# Recognition of adenylyl-sulfate kinase by a nanobody

An arginine projects from a helix of adenylyl-sulfate kinase from the Terrabacteria group, its charged tip standing beside a small nonpolar patch of isoleucine and alanine. This helix, with neighbouring strands and loops that carry further arginines, forms the site addressed by a 122-residue nanobody.

Target sequence: MKGAPVIHIVGVCGSGKSTLARALIARGYQARQVSQEHSGVPDLWRWKRVPDALIFLDVSGEEARRRYPKLNLTDAYLLEERKRLAHARAHADCYILTDGLTPEEVARKALACLEKLGLKI

Starting nanobody: QVQLVESGGGSVQPGGSLRLSCVVSGYTSSIATTGWFRQVPGKGLEWVSGIFREDGATYYADSVKGRFTISQDNAKNTVYLQMNSLKPEDTAMYYCAAVAADEDGDYRILYWGKGTQVTVSS

In silico complex, binder last:
Amino acid sequence: MKGAPVIHIVGVCGSGKSTLARALIARGYQARQVSQEHSGVPDLWRWKRVPDALIFLDVSGEEARRRYPKLNLTDAYLLEERKRLAHARAHADCYILTDGLTPEEVARKALACLEKLGLKI
Amino acid sequence: QVQLVESGGGSVQPGGSLRLSCVVSGYTSSIATTGWFRQVPGKGLEWVSGIFREDGATYYADSVKGRFTISQDNAKNTVYLQMNSLKPEDTAMYYCAAVAADEDGDYRILYWGKGTQVTVSS
């Protein structure tokens, strides 16, 4: 196969999308976060490029507020983000709830999922 | 295009050290990360370490943490892997690999070197 697998990462604010993207990029994946949670386009995650896998990162509101207390991540704010994420959630190949996990543990879970999909580098 | 040339492999006794170099040439400004993979004959590739060109952030596989150090000298377009406390299990062909970003910021290209052999045996 030419070229590394294309991985898109979506999730609410505070879920760790950018951190996971960097960990996957360091391993050679074509990984990026997609700002689906801020978009009025239901399926933004596949518009510019259809990924080989879609990873959905989730986090509870309580944990998001603990991680980013200055961002005012109210439950109402996060609910609106989850509405914009509905299409991506329904189509995600990998779902990871990040509560209680270190970035390394999140990356490990993502890599295990990608391996099951046949997308190991 | 980008080309990667590894060097610094060789044979050492257990507990020894080697320093691998990866010289990157061509359109190097597009490189987001450079890293190392290794392969034992008859087994799959194993990721070892990676470094981001822009900010120098480093990443390591659990199997090498504390023993290997990745670094870069961007003026020389060279990435290094300092391998200390080498074990027989580290015996493998070591490949340098790079991921480039396009003008839109998408990471799209994976480049590979031809590899350098590391053998750890008494």

Numbering runs sequentially along each chain rather than by an antibody scheme, and all replacements are in the nanobody. The effects described are not measurements: they come from structures predicted by computer and scored at the interface.

Initially, the nanobody's D55 pairs with that arginine, target R22, while its T33, F52, Y59 and Y107 lie against the helix. Framework W47 hydrogen-bonds to the backbone of target A26, and D62 forms a salt bridge with target R108. In CDR3, D106 pairs with target R32, and the nanobody's own R108 meets target Q30. This sequence is the first working design, and each new design is built on and compared with the working design of the moment.

## 1. F52N/D55L

The CDR2 pair F52N/D55L is predicted to bind far worse, and no reliable complex emerges. F52 ordinarily lays its ring against target R22, I25 and A26, while D55 supplies a countercharge to R22. Asparagine offers little nonpolar surface and leucine has no charge, so either loss could be responsible. The working design stands.

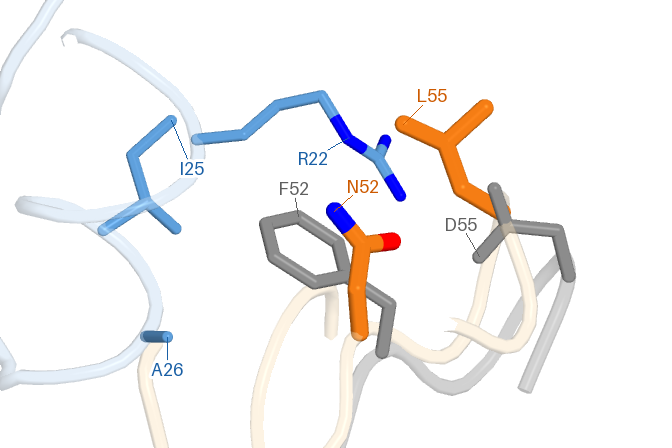
F52N/D55L laid onto the earlier pose near target R22, I25 and A26, with old side chains gray, new ones orange and target residues blue. Each close-up shows one of several predicted models, with close polar atoms joined by dashes; the text goes by what most predictions agree on, which may be fewer bonds.

## 2. T33N/Y59F

With T33N/Y59F, predicted binding is essentially unchanged. In CDR1, N33 still touches target A26 but gives up threonine's packing and backbone hydrogen bond with target I25. In CDR2, F59 keeps the contacts with target A23 and A26 and adds R22. The tyrosine hydroxyl seems dispensable, although gains and losses may cancel. Neither replacement is kept.

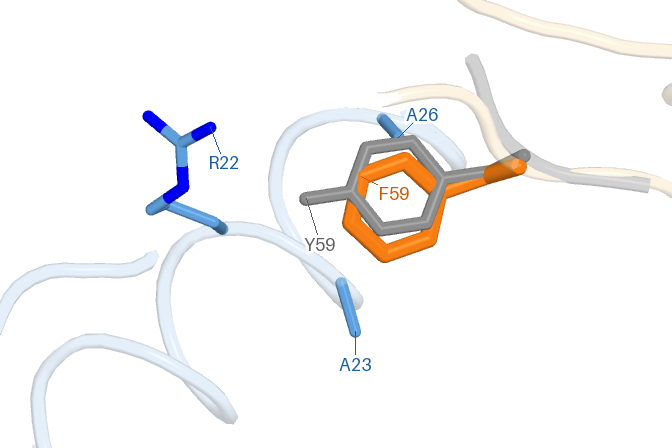
Y59F beside target R22, A23 and A26.

## 3. Y59L/R108K

Y59L/R108K also leaves predicted binding about level. L59 reaches target A23 but no longer A26. In CDR3, K108 still rests against target Q30 and keeps a positive charge near target R49, though the backbone hydrogen bond to Q30 disappears. Both replacements preserve the general character of the side chain, which may explain the tolerance. The working design remains the same.

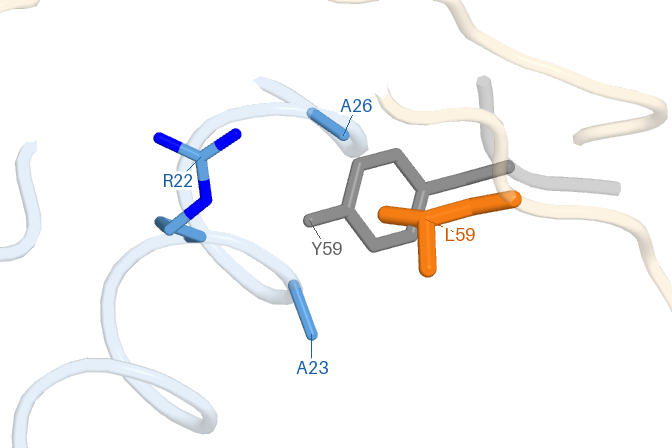
Y59L with target R22, A23 and A26.

## 4. D104Q/R108D

D104Q/R108D is greatly inferior by the score and yields no dependable pose. The nanobody's D104 only grazes target K48, whereas its R108 lies along target Q30. An acid at 108 might seem a good answer to nearby target R49, but aspartate lacks the long stem that arginine and lysine share. Lost packing is a plausible cause, though D104Q may contribute. The pair is discarded.

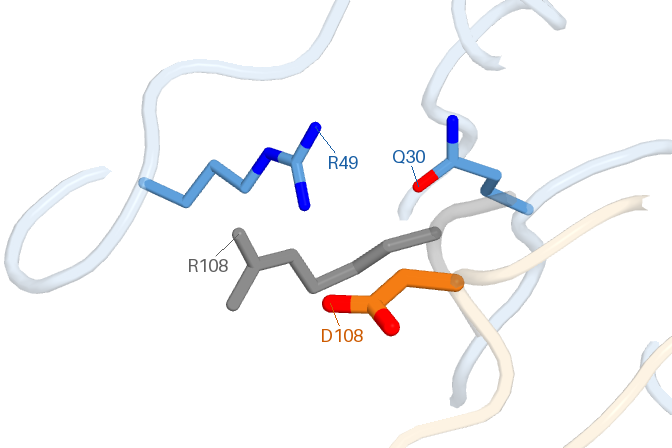
R108D near target Q30 and R49.

## 5. D55Y/D106V

D55Y/D106V is expected to reduce affinity sharply, and the chains find no convincing arrangement. The aspartates had formed salt bridges on different parts of the site, D55 with target R22 and D106 with target R32. Uncharged side chains can maintain neither, and the two losses cannot be weighed separately. Both aspartates stay in the working design.

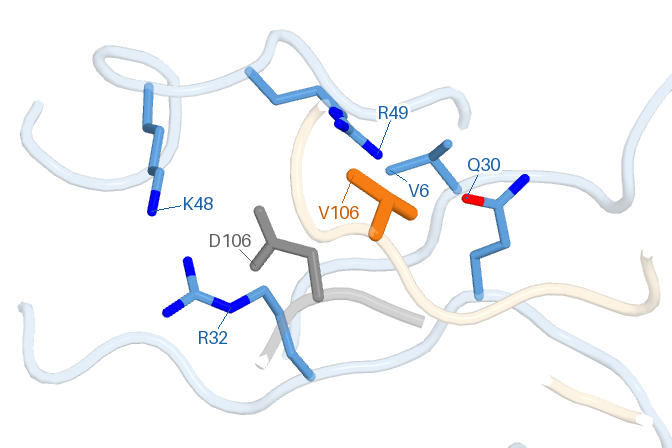
D106V laid onto the earlier pose among target V6, Q30, R32, K48 and R49.

## 6. D55H/R108D

Predicted binding is severely reduced by D55H/R108D, which has no trustworthy pose. Histidine cannot offer target R22 a negative charge, and aspartate again shortens the side chain that lay on target Q30. Both positions have figured in earlier large losses, but always with a second replacement, so the blame remains shared. Nothing is carried forward.

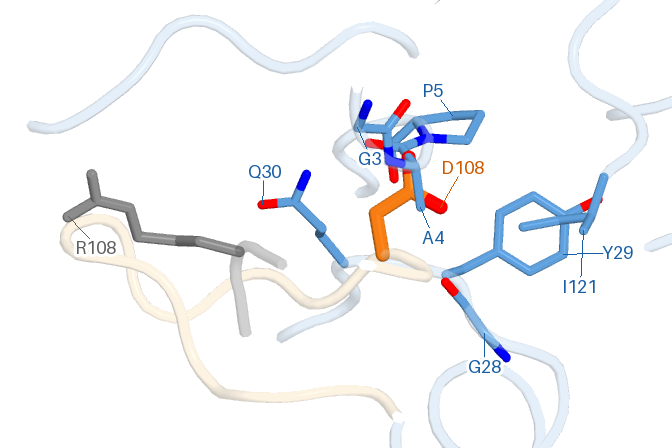
R108D laid onto the earlier pose near target A4, G28, Y29, Q30 and I121.

## 7. D106Y/Y107F

The CDR3 pair D106Y/Y107F is expected to enhance affinity. Y106 exchanges the salt bridge to target R32 for broad packing against target V6, Q30, R32 and R49, plus a hydrogen bond to target H8. Tyrosine suits such a surface, since its ring can lie against arginine side chains while its hydroxyl finds a polar partner.

F107 touches target I25 just as tyrosine did, and the nanobody's T33 loses its hold on the helix. The new contacts point to Y106 as the likelier source of the gain, without isolating it. Both replacements enter the working design.

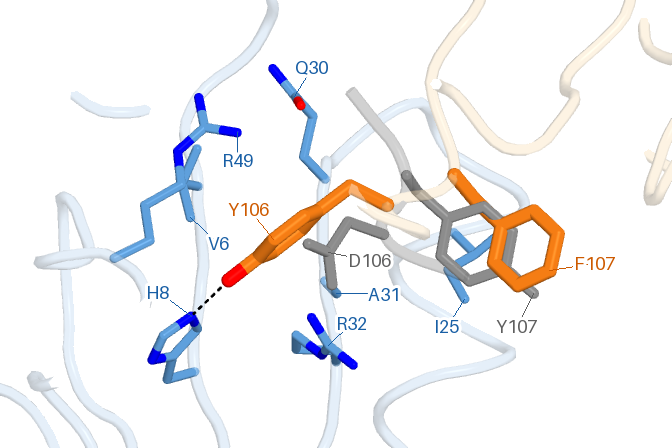
D106Y/Y107F with target V6, H8, I25, Q30, R32 and R49.

## 8. D104S/Y106S

D104S/Y106S is predicted to bind much worse, with no credible complex. D104 lies at the margin, just brushing target R32 and R49, while Y106 spans the strand surface. Serine retains a hydroxyl but has no ring to cover target V6, Q30 and R32 or carry that hydroxyl out to H8. This is probably the larger loss, and the pair is dropped.

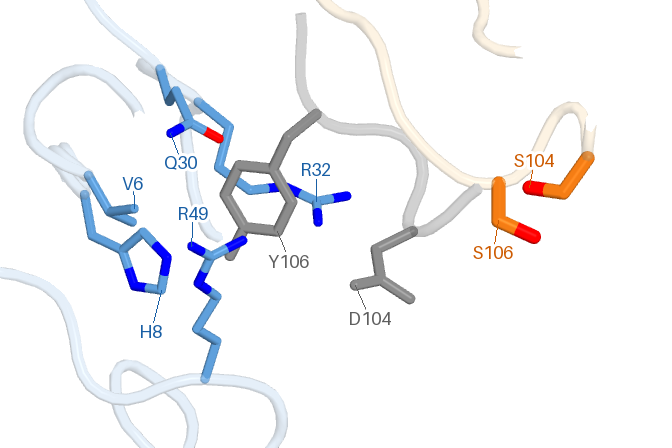
D104S/Y106S laid onto the earlier pose beside target V6, H8, Q30, R32 and R49.

## 9. A57S/F107Y

A57S/F107Y makes no appreciable difference to predicted binding. In CDR2, S57 turns a glancing contact with target R22 into a hydrogen bond, and Y107 covers target I25 as phenylalanine does. An exposed hydrogen bond often earns little because it displaces bonds to water, which may be the case here. The working design keeps A57 and F107.

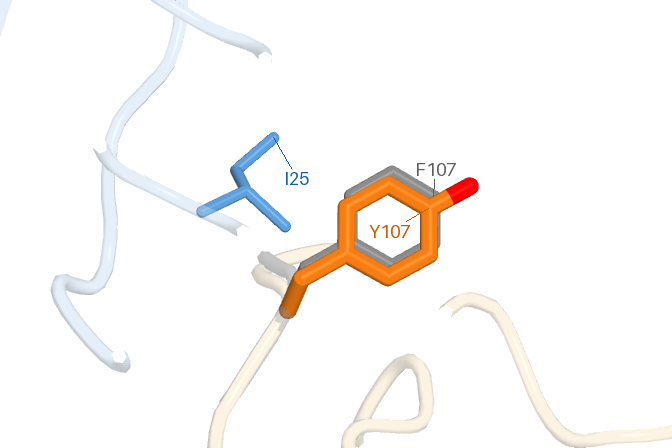
F107Y against target I25.

## 10. Y59N/F107W

Y59N/F107W is expected to hurt badly, and its placement on the target is uncertain. Y59 had covered target A23 and A26, and F107 had covered target I25. Asparagine is more polar than the phenylalanine and leucine tolerated at 59, while tryptophan is bulkier than either ring tried at 107. Either could disturb the fit to the helix, and neither is adopted.

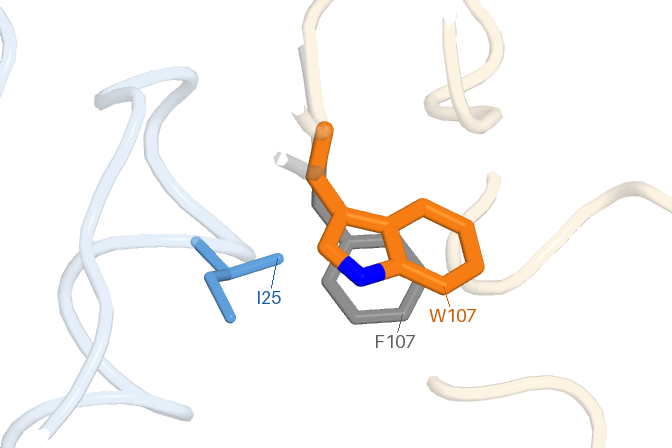
F107W laid onto the earlier pose at target I25.

## 11. V99T/A101K

V99T/A101K, both in CDR3, is superior by the score. T99 only skims target I25, as valine did, and position 101 has no persistent target contact before or after. The contacts do not explain the gain, although an effect on loop conformation is conceivable. Both replacements join the working design.

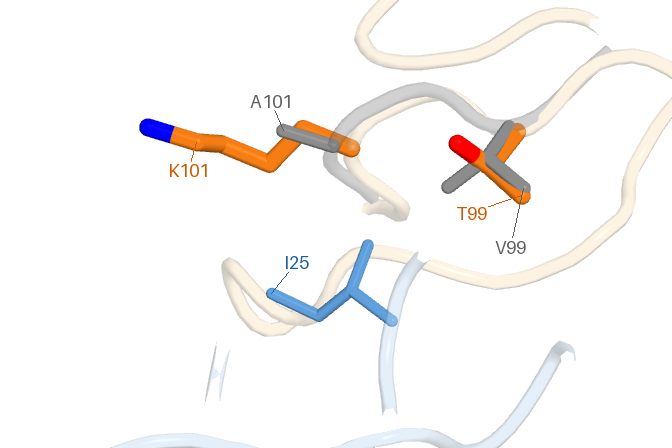
V99T/A101K with target I25.

## 12. T99S/Y106N

Predicted binding is reduced by T99S/Y106N. Position 99 keeps its faint contact with target I25, but N106 merely brushes target Q30, R32 and R49, losing the packing on V6 and H8 and the hydrogen bond to H8. A small amide apparently cannot fill the space of the phenol ring. The working design retains T99 and Y106.

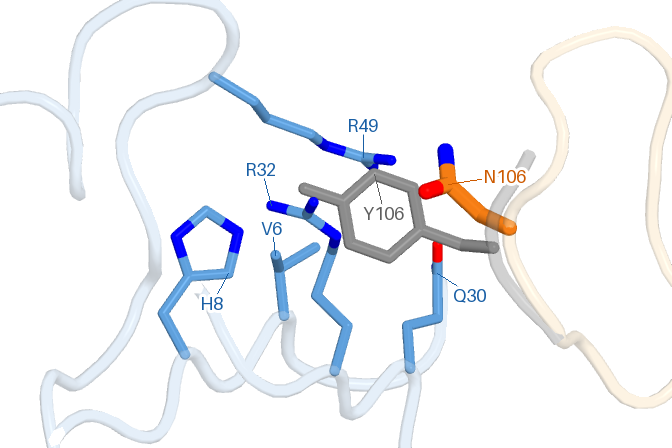
Y106N facing target V6, H8, Q30, R32 and R49.

## 13. Y106D/L110K

Y106D/L110K is predicted to bind worse, although D106 forms salt bridges with both target R32 and R49. It gives up tyrosine's broad packing and the bond to target H8, while CDR3 position 110 has no lasting contact as leucine or lysine. Together with design 7, this suggests that covering the surface is worth more than matching its charge, though L110K could act indirectly. The pair is set aside.

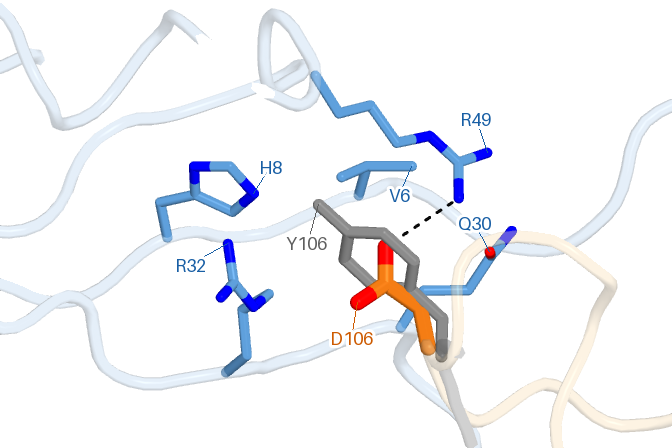
Y106D with target V6, H8, Q30, R32 and R49.

## 14. T33L/F107Y

With T33L/F107Y, predicted binding is improved. Threonine had only light contact with target I25 and A26, whereas L33 reaches far enough to pack on A26, a natural nonpolar partner. Y107 keeps the contact with target I25. Because F107Y was part of a neutral pair in design 9, leucine is the more probable contributor, though it is not tested alone. Both pass into the working design.

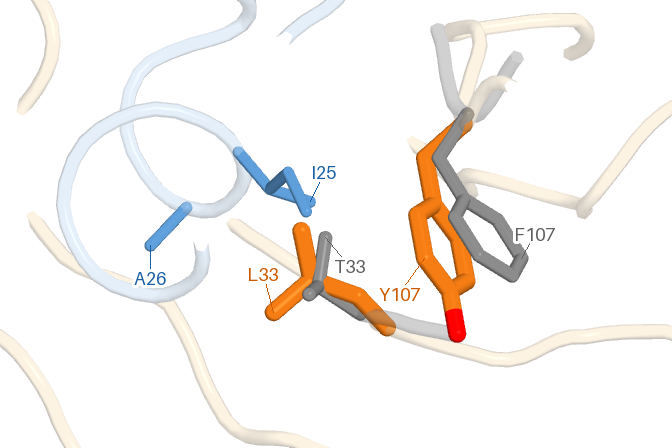
T33L/F107Y beside target I25 and A26.

## 15. F52S/A57Y

F52S/A57Y is expected to reduce affinity. S52 loses the packing on target I25 and scarcely reaches target R22, and Y57, for all its size, touches R22 no more firmly than alanine does. A ring elsewhere in CDR2 seems unable to stand in for the one at 52. The working design is unchanged.

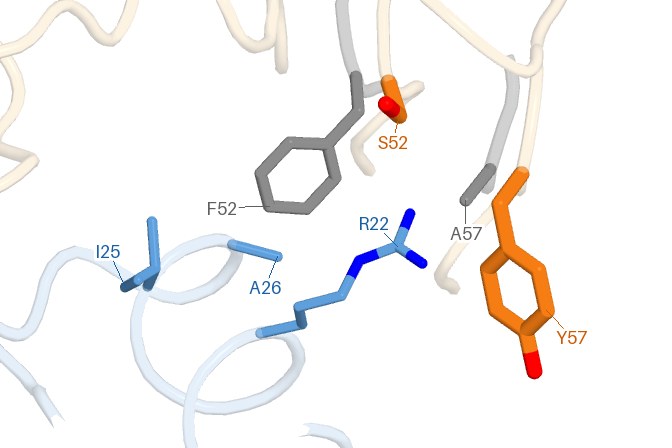
F52S/A57Y near target R22, I25 and A26.

## 16. F52P/Y106F

F52P/Y106F is far inferior by the score, and no reliable pose is found. Proline removes the ring that lay on target R22 and I25 and may distort the CDR2 backbone. F106 keeps a ring but cannot hydrogen-bond to target H8. With so disruptive a partner replacement, the value of the hydroxyl remains unsettled. Neither is kept.

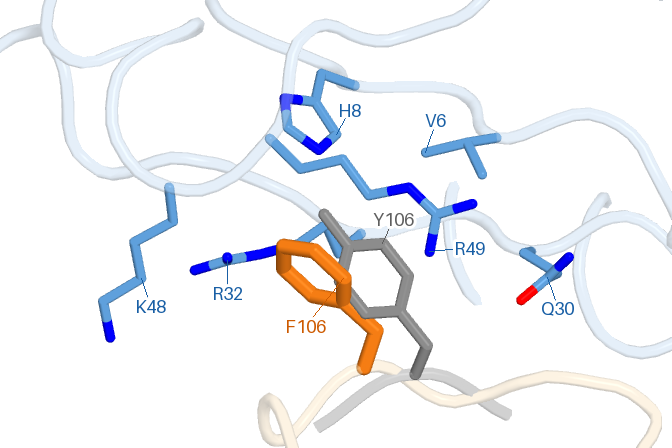
Y106F among target V6, H8, Q30, R32 and R49.

## 17. G105E/Y107W

G105E/Y107W is expected to hurt. In CDR3, E105 stays at the fringe of target R32 without forming a salt bridge, and W107 packs on target I25 with no added partner. The contacts show no clear cause, but losing glycine's flexibility or enlarging the ring could strain the loop on either side of Y106. The pair is not adopted.

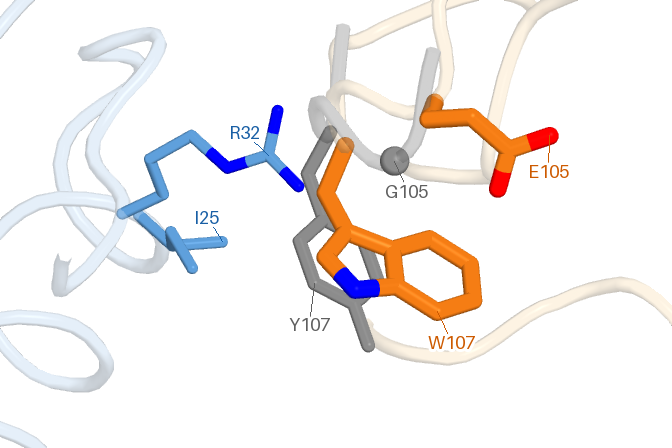
G105E/Y107W with target I25 and R32.

## 18. D55F/I109L

D55F/I109L is predicted to bind worse. F55 loses the salt bridge to target R22 and finds no stable contact in its place. In CDR3, L109 loses isoleucine's slight contacts with target M1 and G28, and the nanobody's R108 no longer packs on target Q30. Every design lacking D55 has fared worse, suggesting that its charge matters, although each has a second replacement. The working design stands.

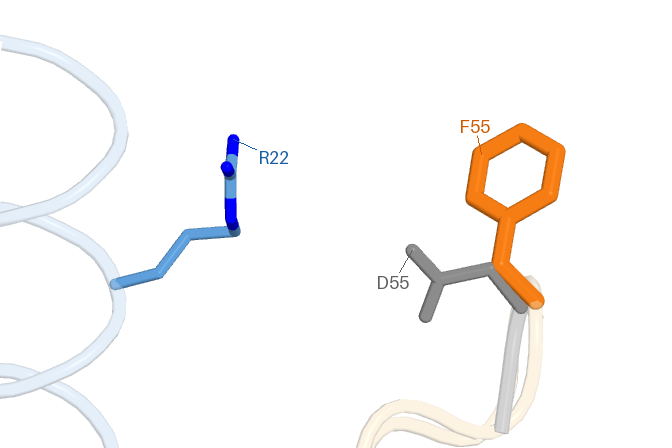
D55F near target R22.

## The resulting nanobody

Design 14 is the best overall. It carries T33L/V99T/A101K/D106Y, with position 107 back to its original tyrosine. It is predicted to bind far better than the starting nanobody, and its modelled interface is a confident one.

Final nanobody: QVQLVESGGGSVQPGGSLRLSCVVSGYTSSIALTGWFRQVPGKGLEWVSGIFREDGATYYADSVKGRFTISQDNAKNTVYLQMNSLKPEDTAMYYCAATAKDEDGYYRILYWGKGTQVTVSS

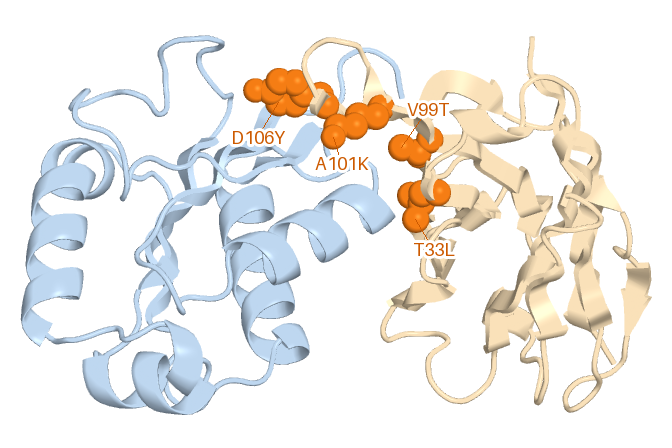
The final complex, with the target pale blue, the nanobody pale orange and side chains that differ from the start as orange spheres.

## What this target asks of a binder

The predictions favor nonpolar cover for the target helix: phenylalanine at nanobody position 52 against target R22 and I25, leucine at 33 against A26, tyrosine or phenylalanine at 107 against I25, and an aromatic residue or leucine at 59 against A23. Framework W47 and D62 keep their contacts with target A26 and R108, but their importance is untested.

The target's arginines appear to need different partners. R22 is best met by aspartate at nanobody position 55, whereas R32 and R49 favor tyrosine at 106, which also reaches target V6, Q30 and H8. Nanobody position 108 suits a long side chain, arginine or lysine, along target Q30. T99 and K101 are favored as a pair, for reasons the contacts leave open.

The replacements to avoid, all judged in pairs, are those that remove the acid at 55 or the ring at 52 or 106, or that introduce asparagine at 59, tryptophan at 107 or aspartate at 108. On this positively charged site, the predictions reward close packing and well-placed salt bridges over simply adding negative charge.